Engineer: The target is a nucleolar protein NOP52 variant from Hypocreales: MAATALPFIRNLASSNSKLRTQSISTLESYLSTRQTLPRDEAQKLWTGLFYALWMSDRARAQQHLADRIASLAPPDAGLESWYASFWEVISRQWSSIDALRLDKFLLLVRRLLAAQVRWAVRSGEFGLVAGVLKC

The starting nanobody, numbered sequentially along its chain, is: DVQLQESGGGLVQAGGSLRLSCAASGSVSDFMMMGWWRQAPGKEREFVARISNDGRTGLADSVKGRFTISIDSAENTLALQMNRLKPEDTAVYYCFAIDLGEYWGQGTQVTVSS

Co-folded model of the target and the binder:
Amino acid sequence: MAATALPFIRNLASSNSKLRTQSISTLESYLSTRQTLPRDEAQKLWTGLFYALWMSDRARAQQHLADRIASLAPPDAGLESWYASFWEVISRQWSSIDALRLDKFLLLVRRLLAAQVRWAVRSGEFGLVAGVLKC
Amino acid sequence: DVQLQESGGGLVQAGGSLRLSCAASGSVSDFMMMGWWRQAPGKEREFVARISNDGRTGLADSVKGRFTISIDSAENTLALQMNRLKPEDTAVYYCFAIDLGEYWGQGTQVTVSS
Repeated sequence: MAATALPFIRNLASSNSKLRTQSISTLESYLSTRQTLPRDEAQKLWTGLFYALWMSDRARAQQHLADRIASLAPPDAGLESWYASFWEVISRQWSSIDALRLDKFLLLVRRLLAAQVRWAVRSGEFGLVAGVLKC
Repeated sequence: DVQLQESGGGLVQAGGSLRLSCAASGSVSDFMMMGWWRQAPGKEREFVARISNDGRTGLADSVKGRFTISIDSAENTLALQMNRLKPEDTAVYYCFAIDLGEYWGQGTQVTVSS
């Protein structure tokens, strides 16, 4: 598992848009099969995704990449871990986001929050959102 | 398991320069990204500089124009060239590397006297 995931992880930060797109698609397929998602694994994935977005340098490519990343999700059984890990990584890395990068990360944050709210509504679990807002 | 070892710290007068190095037990080209964070006494650890495996860099605003980050593939090291140092740059500087996990060095002290 880890050995086969390593090459696509490197390509998440690649300046080559085709390699980045392939890596995100590989990750999307990987997540779709994960009925459980350990917290430490989700944090590693979000760390790689954070750096991929951080390294993106074109305005339109930045928003497109943020949208692709925001659409990634495991099955519902893994969503608590997925969203919790997102907030942990974004909080830890927030000070490294300079003014040039802020808009794409705000887009990502807004879309992840919206996705988490939609999940809370369909599951009836509004406490899932309240914990996030205190971060 | 990846091990990172910083070197090059020390005491320097304001306006001076230092070059930090970070040696890695694995190939530096295998990481997505490497970089430096620093922590001054009583403060939270703060981002300093980051470099991707394809050479793209990012620096904290407080060090832009003064610090340069680079990878020396031949020496298998990450470097931080720190110029025009200020007392505010006094901190423990930590090397980090990212692939599937985060790896951190033990840190090297940089002290800038006025």

Analyst: All the structures and outcomes here are computed predictions, not laboratory measurements.

Engineer: What does Met32Phe+Arg56Glu do to the binder?

Analyst: Met32, in CDR1, rests against target Ile9, Arg10, Gly48 and Tyr51. Arg56, in CDR2, hydrogen-bonds to the backbone of target Ala13 and Met55 and touches Ser15. The mutant ranks worse than the starting design, which remains the incumbent, the best so far. No reliable pose emerges, but glutamate cannot donate arginine's hydrogen bonds, and a rigid ring may fit less easily than methionine.

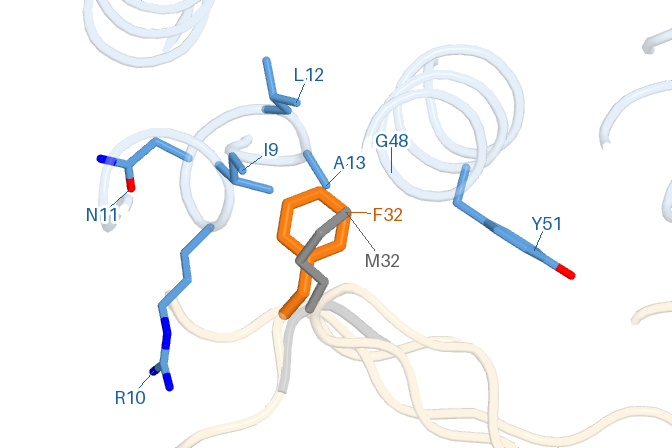
Binder Met32Phe beside target Ile9, Arg10, Gly48 and Tyr51, with the old side chain gray, the new one orange and target residues blue. Throughout, dashed lines are the polar contacts of just the one model drawn; some don't hold up in repeat predictions, and the text doesn't count them.

Engineer: And Met32Phe+Arg56Asp, replacing the same residues with the same contacts?

Analyst: It comes out behind in the prediction, with no dependable placement. Neither length of acid helps here, although the shared phenylalanine could account for both results.

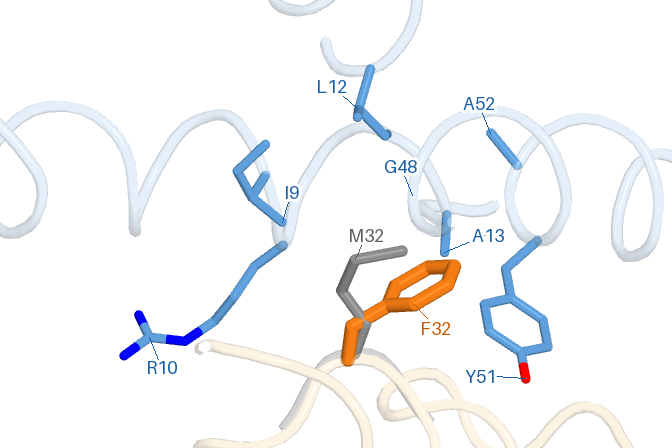
Binder Met32Phe, overlaid on the earlier pose, near target Ile9, Arg10, Tyr51 and Ala52.

Engineer: What about Met33Tyr+Arg56Leu?

Analyst: Met33, in CDR1, lies against target Tyr51 and Met55, while binder Arg56 bonds to the target backbone. Predicted binding is reduced, and the new contacts are uncertain. Tyrosine may crowd that hydrophobic patch, and leucine's side chain cannot form hydrogen bonds.

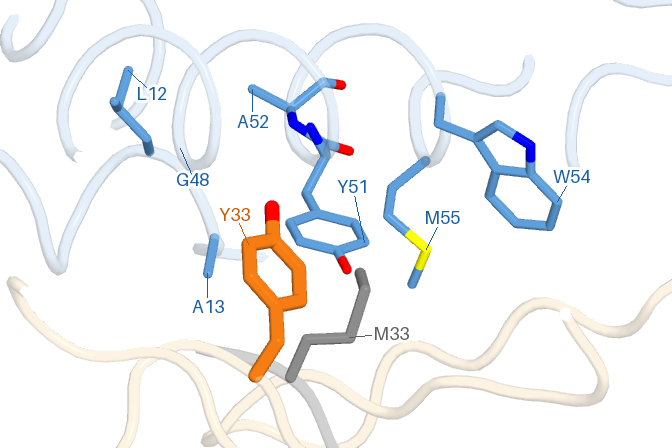
Binder Met33Tyr with target Tyr51, Trp54 and Met55.

Engineer: How does Ser52Trp+Glu102Trp fare?

Analyst: Ser52, in CDR2, touches target Met55. Glu102, in CDR3, meets target Thr47 and forms a salt bridge with Arg92. This mutant ranks worse and cannot be placed with confidence. Possible costs are a bulky ring in serine's small space and the missing charge pair.

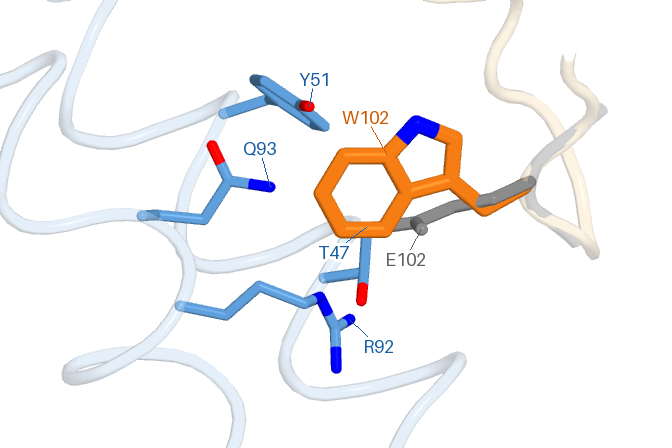
Binder Glu102Trp, overlaid on the earlier pose, with target Thr47, Tyr51, Arg92 and Gln93.

Engineer: What happens with Asp54Tyr+Gly58Ser, both in CDR2?

Analyst: Binder Asp54 hydrogen-bonds to target Ser15, and binder Gly58 grazes target Trp54. The pair is predicted to diminish binding. Without a trustworthy pose, a disrupted hydrogen bond or reduced backbone freedom is only a guess.

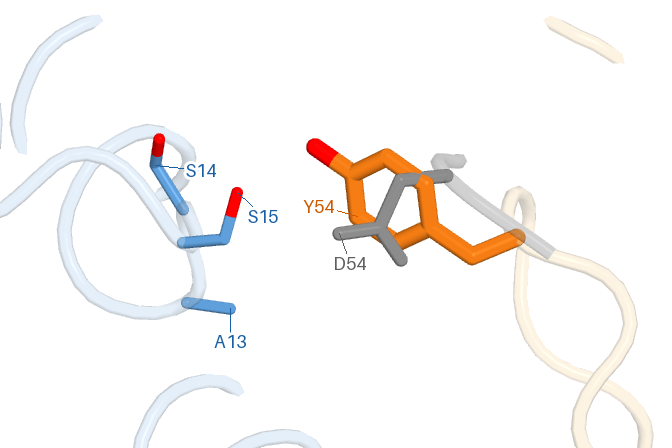
Binder Asp54Tyr near target Ala13, Ser14 and Ser15.

Engineer: And Arg50Lys+Ser52Thr?

Analyst: Arg50, in CDR2, lies along target Tyr51 and Trp54 and hydrogen-bonds to Gln93 and Ser96; binder Ser52 meets target Met55. The mutant comes out behind, its predicted position unresolved. Lysine keeps the charge but lacks arginine's flat, branched group of hydrogen-bond donors, which may matter here, as may threonine's extra methyl.

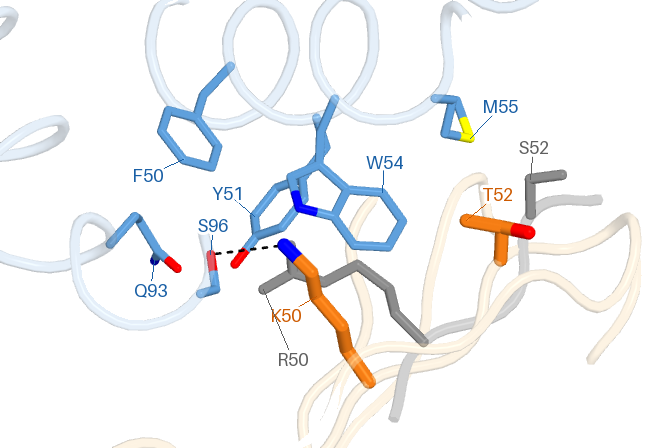
Binder Arg50Lys+Ser52Thr with target Tyr51, Trp54, Met55, Gln93 and Ser96.

Engineer: What does Gly58Asn+Glu102Met give?

Analyst: Gly58 has only its faint contact with target Trp54, while binder Glu102 touches target Thr47 and pairs with Arg92. Predicted binding is reduced, with no clear pose. Methionine, like tryptophan, removes the charge at 102, a plausible cost that cannot be separated from replacing the glycine.

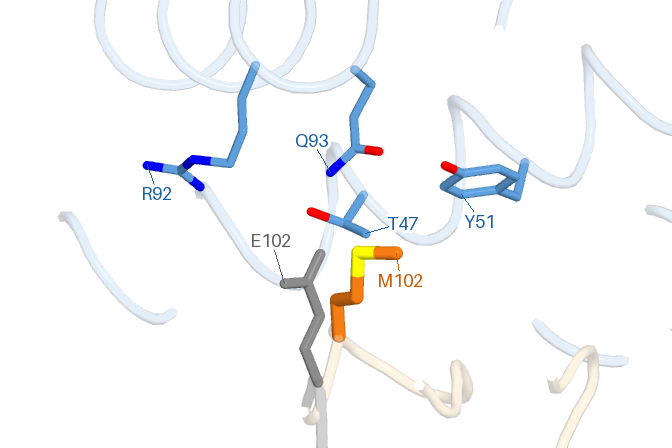
Binder Glu102Met beside target Thr47, Tyr51, Arg92 and Gln93.

Engineer: What about Asp99Glu+Gly101Gln, both in CDR3?

Analyst: Asp99 rests on target Leu6, and binder Gly101 brushes target Lys44. The mutant ranks far better and becomes the incumbent, carrying both substitutions forward. Glu99 still meets Leu6, and Gln101 only skims target Lys44 and Thr47, so the local contacts hardly explain the gain.

Elsewhere, binder Trp37 reaches target Trp54, and binder Arg50 trades target Tyr51 and Gln93 for a hydrogen bond to the Met55 backbone and a salt bridge with Asp57. Binder Phe47 leaves target Ser96. The benefit may come from this resettling, but neither substitution can be credited alone.

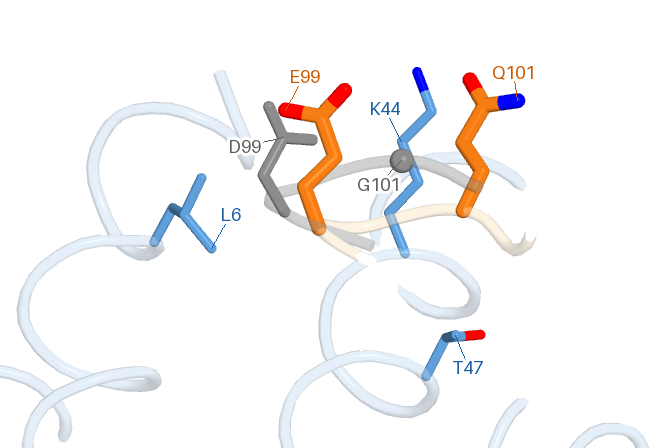
Binder Asp99Glu+Gly101Gln with target Leu6, Lys44 and Thr47.

Engineer: How does Arg56Leu+Leu100Gln compare with that?

Analyst: In the incumbent, Arg56 bonds to the backbone of target Ala13, and Leu100, in CDR3, sits among target Ala2, Leu6 and Lys44. The mutant ranks worse. The binder shifts, with Leu56 against target Trp54, Met55 and Asp57, and Gln100 against target Thr4. Binder Trp37 and Phe47 both lose target Trp54. A polar amide probably suits leucine's largely nonpolar site poorly.

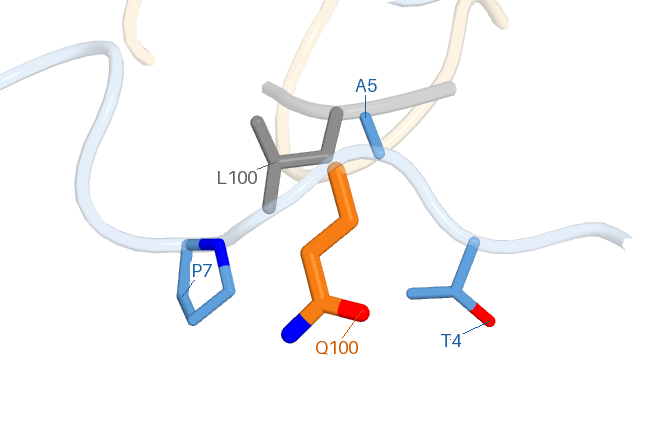
Binder Leu100Gln near target Thr4, Ala5 and Pro7, with the old binder overlaid on the new pose.

Engineer: And Phe31Gln+Leu100Ile?

Analyst: Phe31, in CDR1, just reaches target Arg10, and binder Leu100 contacts target Ala2, Leu6 and Lys44. Predicted binding is greatly reduced, and no pose is reliable. Isoleucine branches nearer the backbone and may fit differently, or Phe31 may support the shape of its own loop.

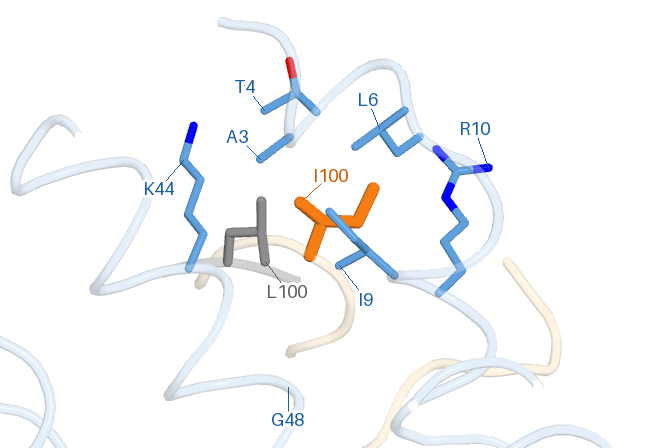
Binder Leu100Ile with target Ala3, Leu6, Ile9 and Lys44.

Engineer: What does Arg56Ile+Glu99Asp do?

Analyst: Arg56 supplies the hydrogen bond to target Ala13, and binder Glu99 touches target Leu6. This one comes out behind in the prediction. In a shifted pose, Ile56 meets target Ser15 and Met55, Asp99 only grazes target Arg10, and binder Trp37 leaves target Trp54. Losing arginine's hydrogen-bond donors is an explanation that fits every replacement at 56, though each has a companion substitution.

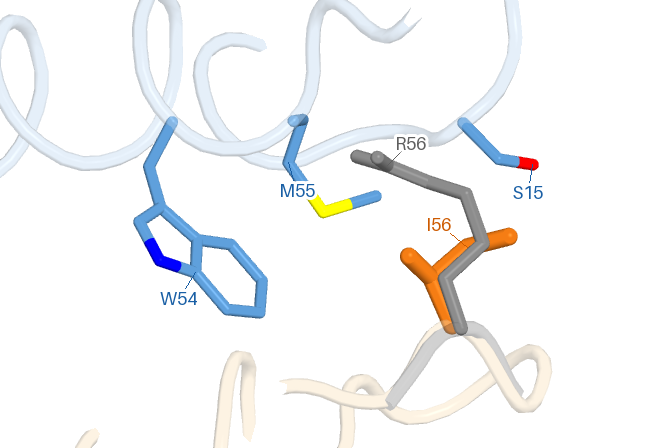
Binder Arg56Ile beside target Ser15, Trp54 and Met55, with the old binder overlaid on the new pose.

Engineer: What about Met32Leu+Leu100Gly?

Analyst: Met32 now lies against target Arg10, Gly48, Tyr51 and Met55, and binder Leu100 against target Ala2, Leu6 and Lys44. The mutant ranks far worse. Leu32 remains well surrounded, by target Ile9, Arg10, Tyr51, Ala52 and Met55. Gly100 scarcely reaches target Leu6, Lys44 and Thr47, and binder Glu99 loses Leu6. Removing the side chain at 100 looks the likelier cause.

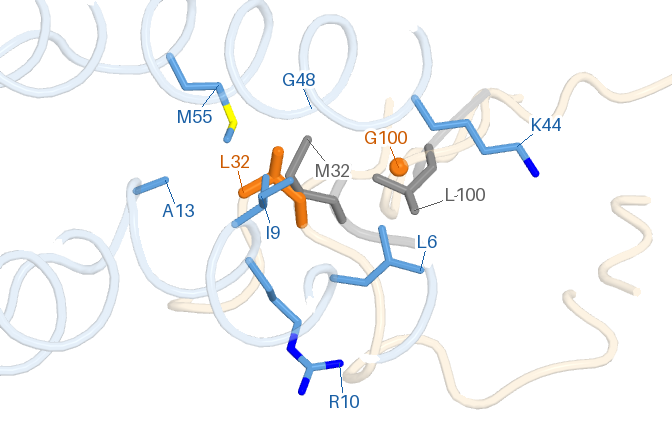
Binder Met32Leu+Leu100Gly with target Leu6, Ile9, Arg10, Lys44 and Met55.

Engineer: How does Arg50Asn+Leu100Phe fare?

Analyst: Arg50 touches target Trp54, bonds to the Met55 backbone and pairs with Asp57; binder Leu100 occupies its site by target Leu6. The pair is predicted to diminish binding sharply. Asn50 keeps only target Trp54, and Phe100 meets target Ala3 and Leu6. The pose moves, taking binder Trp37 and Phe47 off Trp54. Asparagine probably lacks the reach and charge for this site, and phenylalanine may be too bulky for its own.

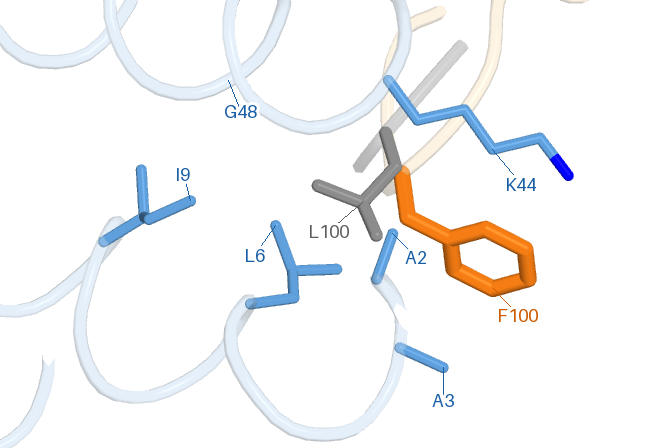
Binder Leu100Phe near target Ala2, Ala3, Leu6 and Lys44.

Engineer: And Ile98Leu+Leu100Ile?

Analyst: Ile98, in CDR3, rests on target Tyr51, with binder Leu100 again at target Ala2, Leu6 and Lys44. The mutant comes out far behind in the prediction. Leu98 keeps Tyr51, while Ile100 touches target Ala3 and Leu6. Binder Arg50 loses its salt bridge, and binder Trp37 and Glu102 lose target Trp54 and Tyr51, respectively. These substitutions only exchange isomers, so shape seems to matter beyond hydrophobicity.

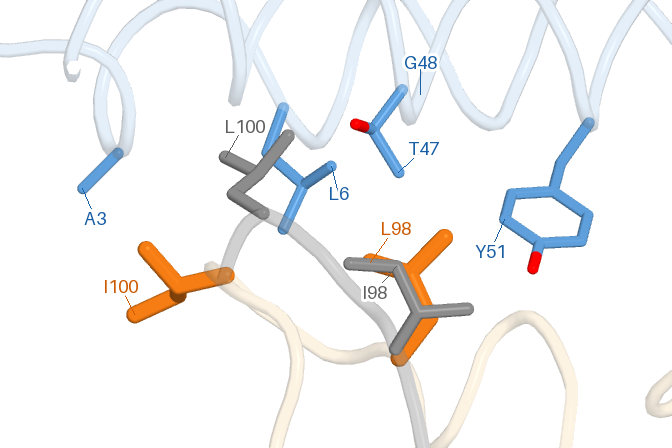
Binder Ile98Leu+Leu100Ile with target Ala3, Leu6, Thr47 and Tyr51, the old binder overlaid on the new pose.

Engineer: What happens with Ile98Ala+Glu99Asp?

Analyst: Ile98 contacts target Tyr51, and binder Glu99 contacts target Leu6. Predicted binding is improved, and this mutant becomes the incumbent. Both shorter side chains keep those partners. Binder Arg50 gains hydrogen bonds to target Gln93 and Ser96, and binder Phe47 returns to Ser96, although it and Trp37 give up target Trp54. Less bulk in CDR3 may let the interface settle differently. Glu99Asp also appears in a losing mutant, so its own effect is unclear.

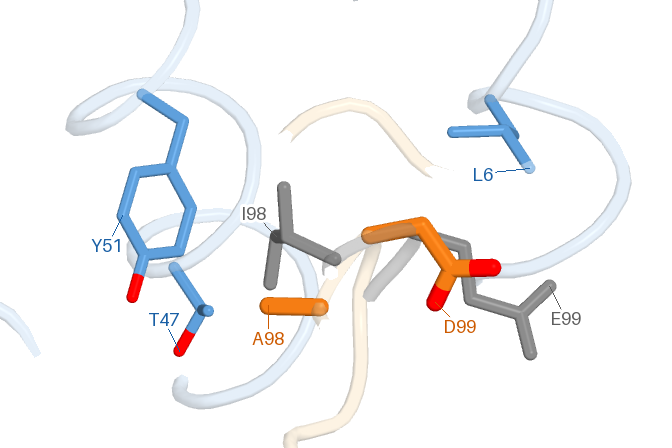
Binder Ile98Ala+Glu99Asp beside target Leu6, Thr47 and Tyr51.

Engineer: What does Thr57Trp+Leu100Glu give?

Analyst: Thr57, in CDR2, lightly brushes target Trp54 and Arg101, while binder Leu100 still meets target Ala2, Leu6 and Lys44. The mutant ranks worse. Trp57 makes a backbone hydrogen bond to target Arg101, but Glu100 retains only target Leu6. Binder Asp99 and Gln101 lose target Leu6 and Lys44, respectively, and binder Arg56 loses a salt bridge with target Asp57. A charge at 100 may loosen the loop's nonpolar packing.

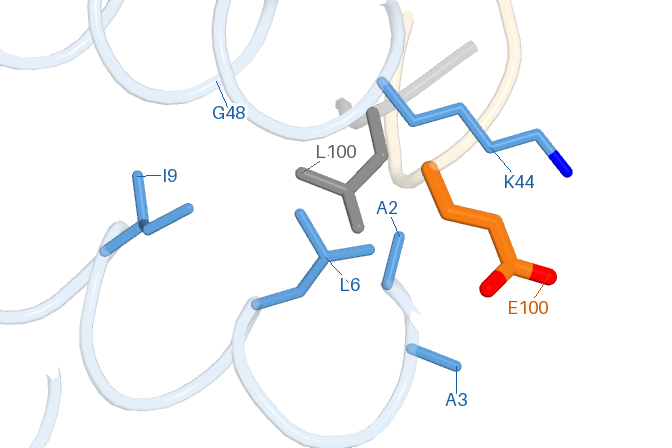
Binder Leu100Glu with target Ala2, Ala3, Leu6 and Lys44.

Engineer: Which design is best overall?

Analyst: The incumbent, which differs from the start by Ile98Ala+Gly101Gln, since position 99 is back to aspartate. It ranks far better than the start and has a confidently predicted interface. Its sequence is: DVQLQESGGGLVQAGGSLRLSCAASGSVSDFMMMGWWRQAPGKEREFVARISNDGRTGLADSVKGRFTISIDSAENTLALQMNRLKPEDTAVYYCFAADLQEYWGQGTQVTVSS

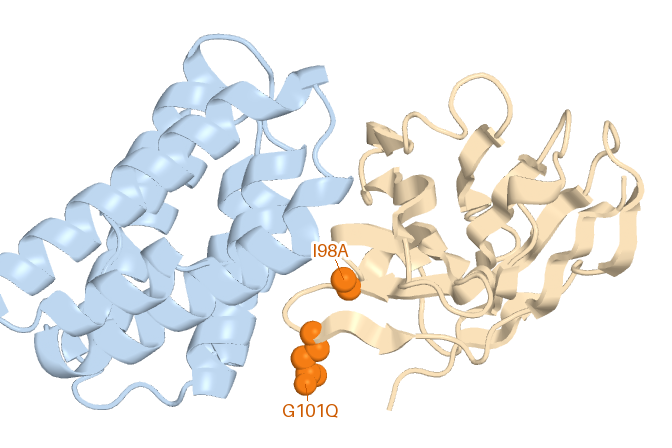
The whole final complex, with the target pale blue, the binder pale orange and the side chains of Ile98Ala+Gly101Gln as orange spheres.

Engineer: So what does this target want from a binder?

Analyst: The predictions favor flexible hydrophobic side chains over the helical patch formed by target Tyr51, Trp54 and Met55. Binder Met32 and Met33 supply them, with small Ser52 and Ala98 alongside. They also favor leucine at binder position 100, against target Ala2, Leu6 and Lys44, flanked by binder Asp99 and Gln101.

Around that packing, they favor well-placed polar groups. Binder Arg50 hydrogen-bonds to target Gln93 and Ser96, and binder Arg56 engages the target's Met55 backbone and Asp57. Binder Glu102 pairs with target Arg92 and hydrogen-bonds to Tyr51 and Gln93, while binder Asp30 adds a backbone hydrogen bond to target Arg10.

Because every mutant carries two substitutions, each single preference is an inference. Within that limit, the predictions argue against putting aromatic rings at binder positions 32, 33 or 52, replacing either arginine, or removing the acid at 102. Above all, they favor keeping Leu100, since mutants with polar, acidic, aromatic, differently branched or absent side chains there all rank worse.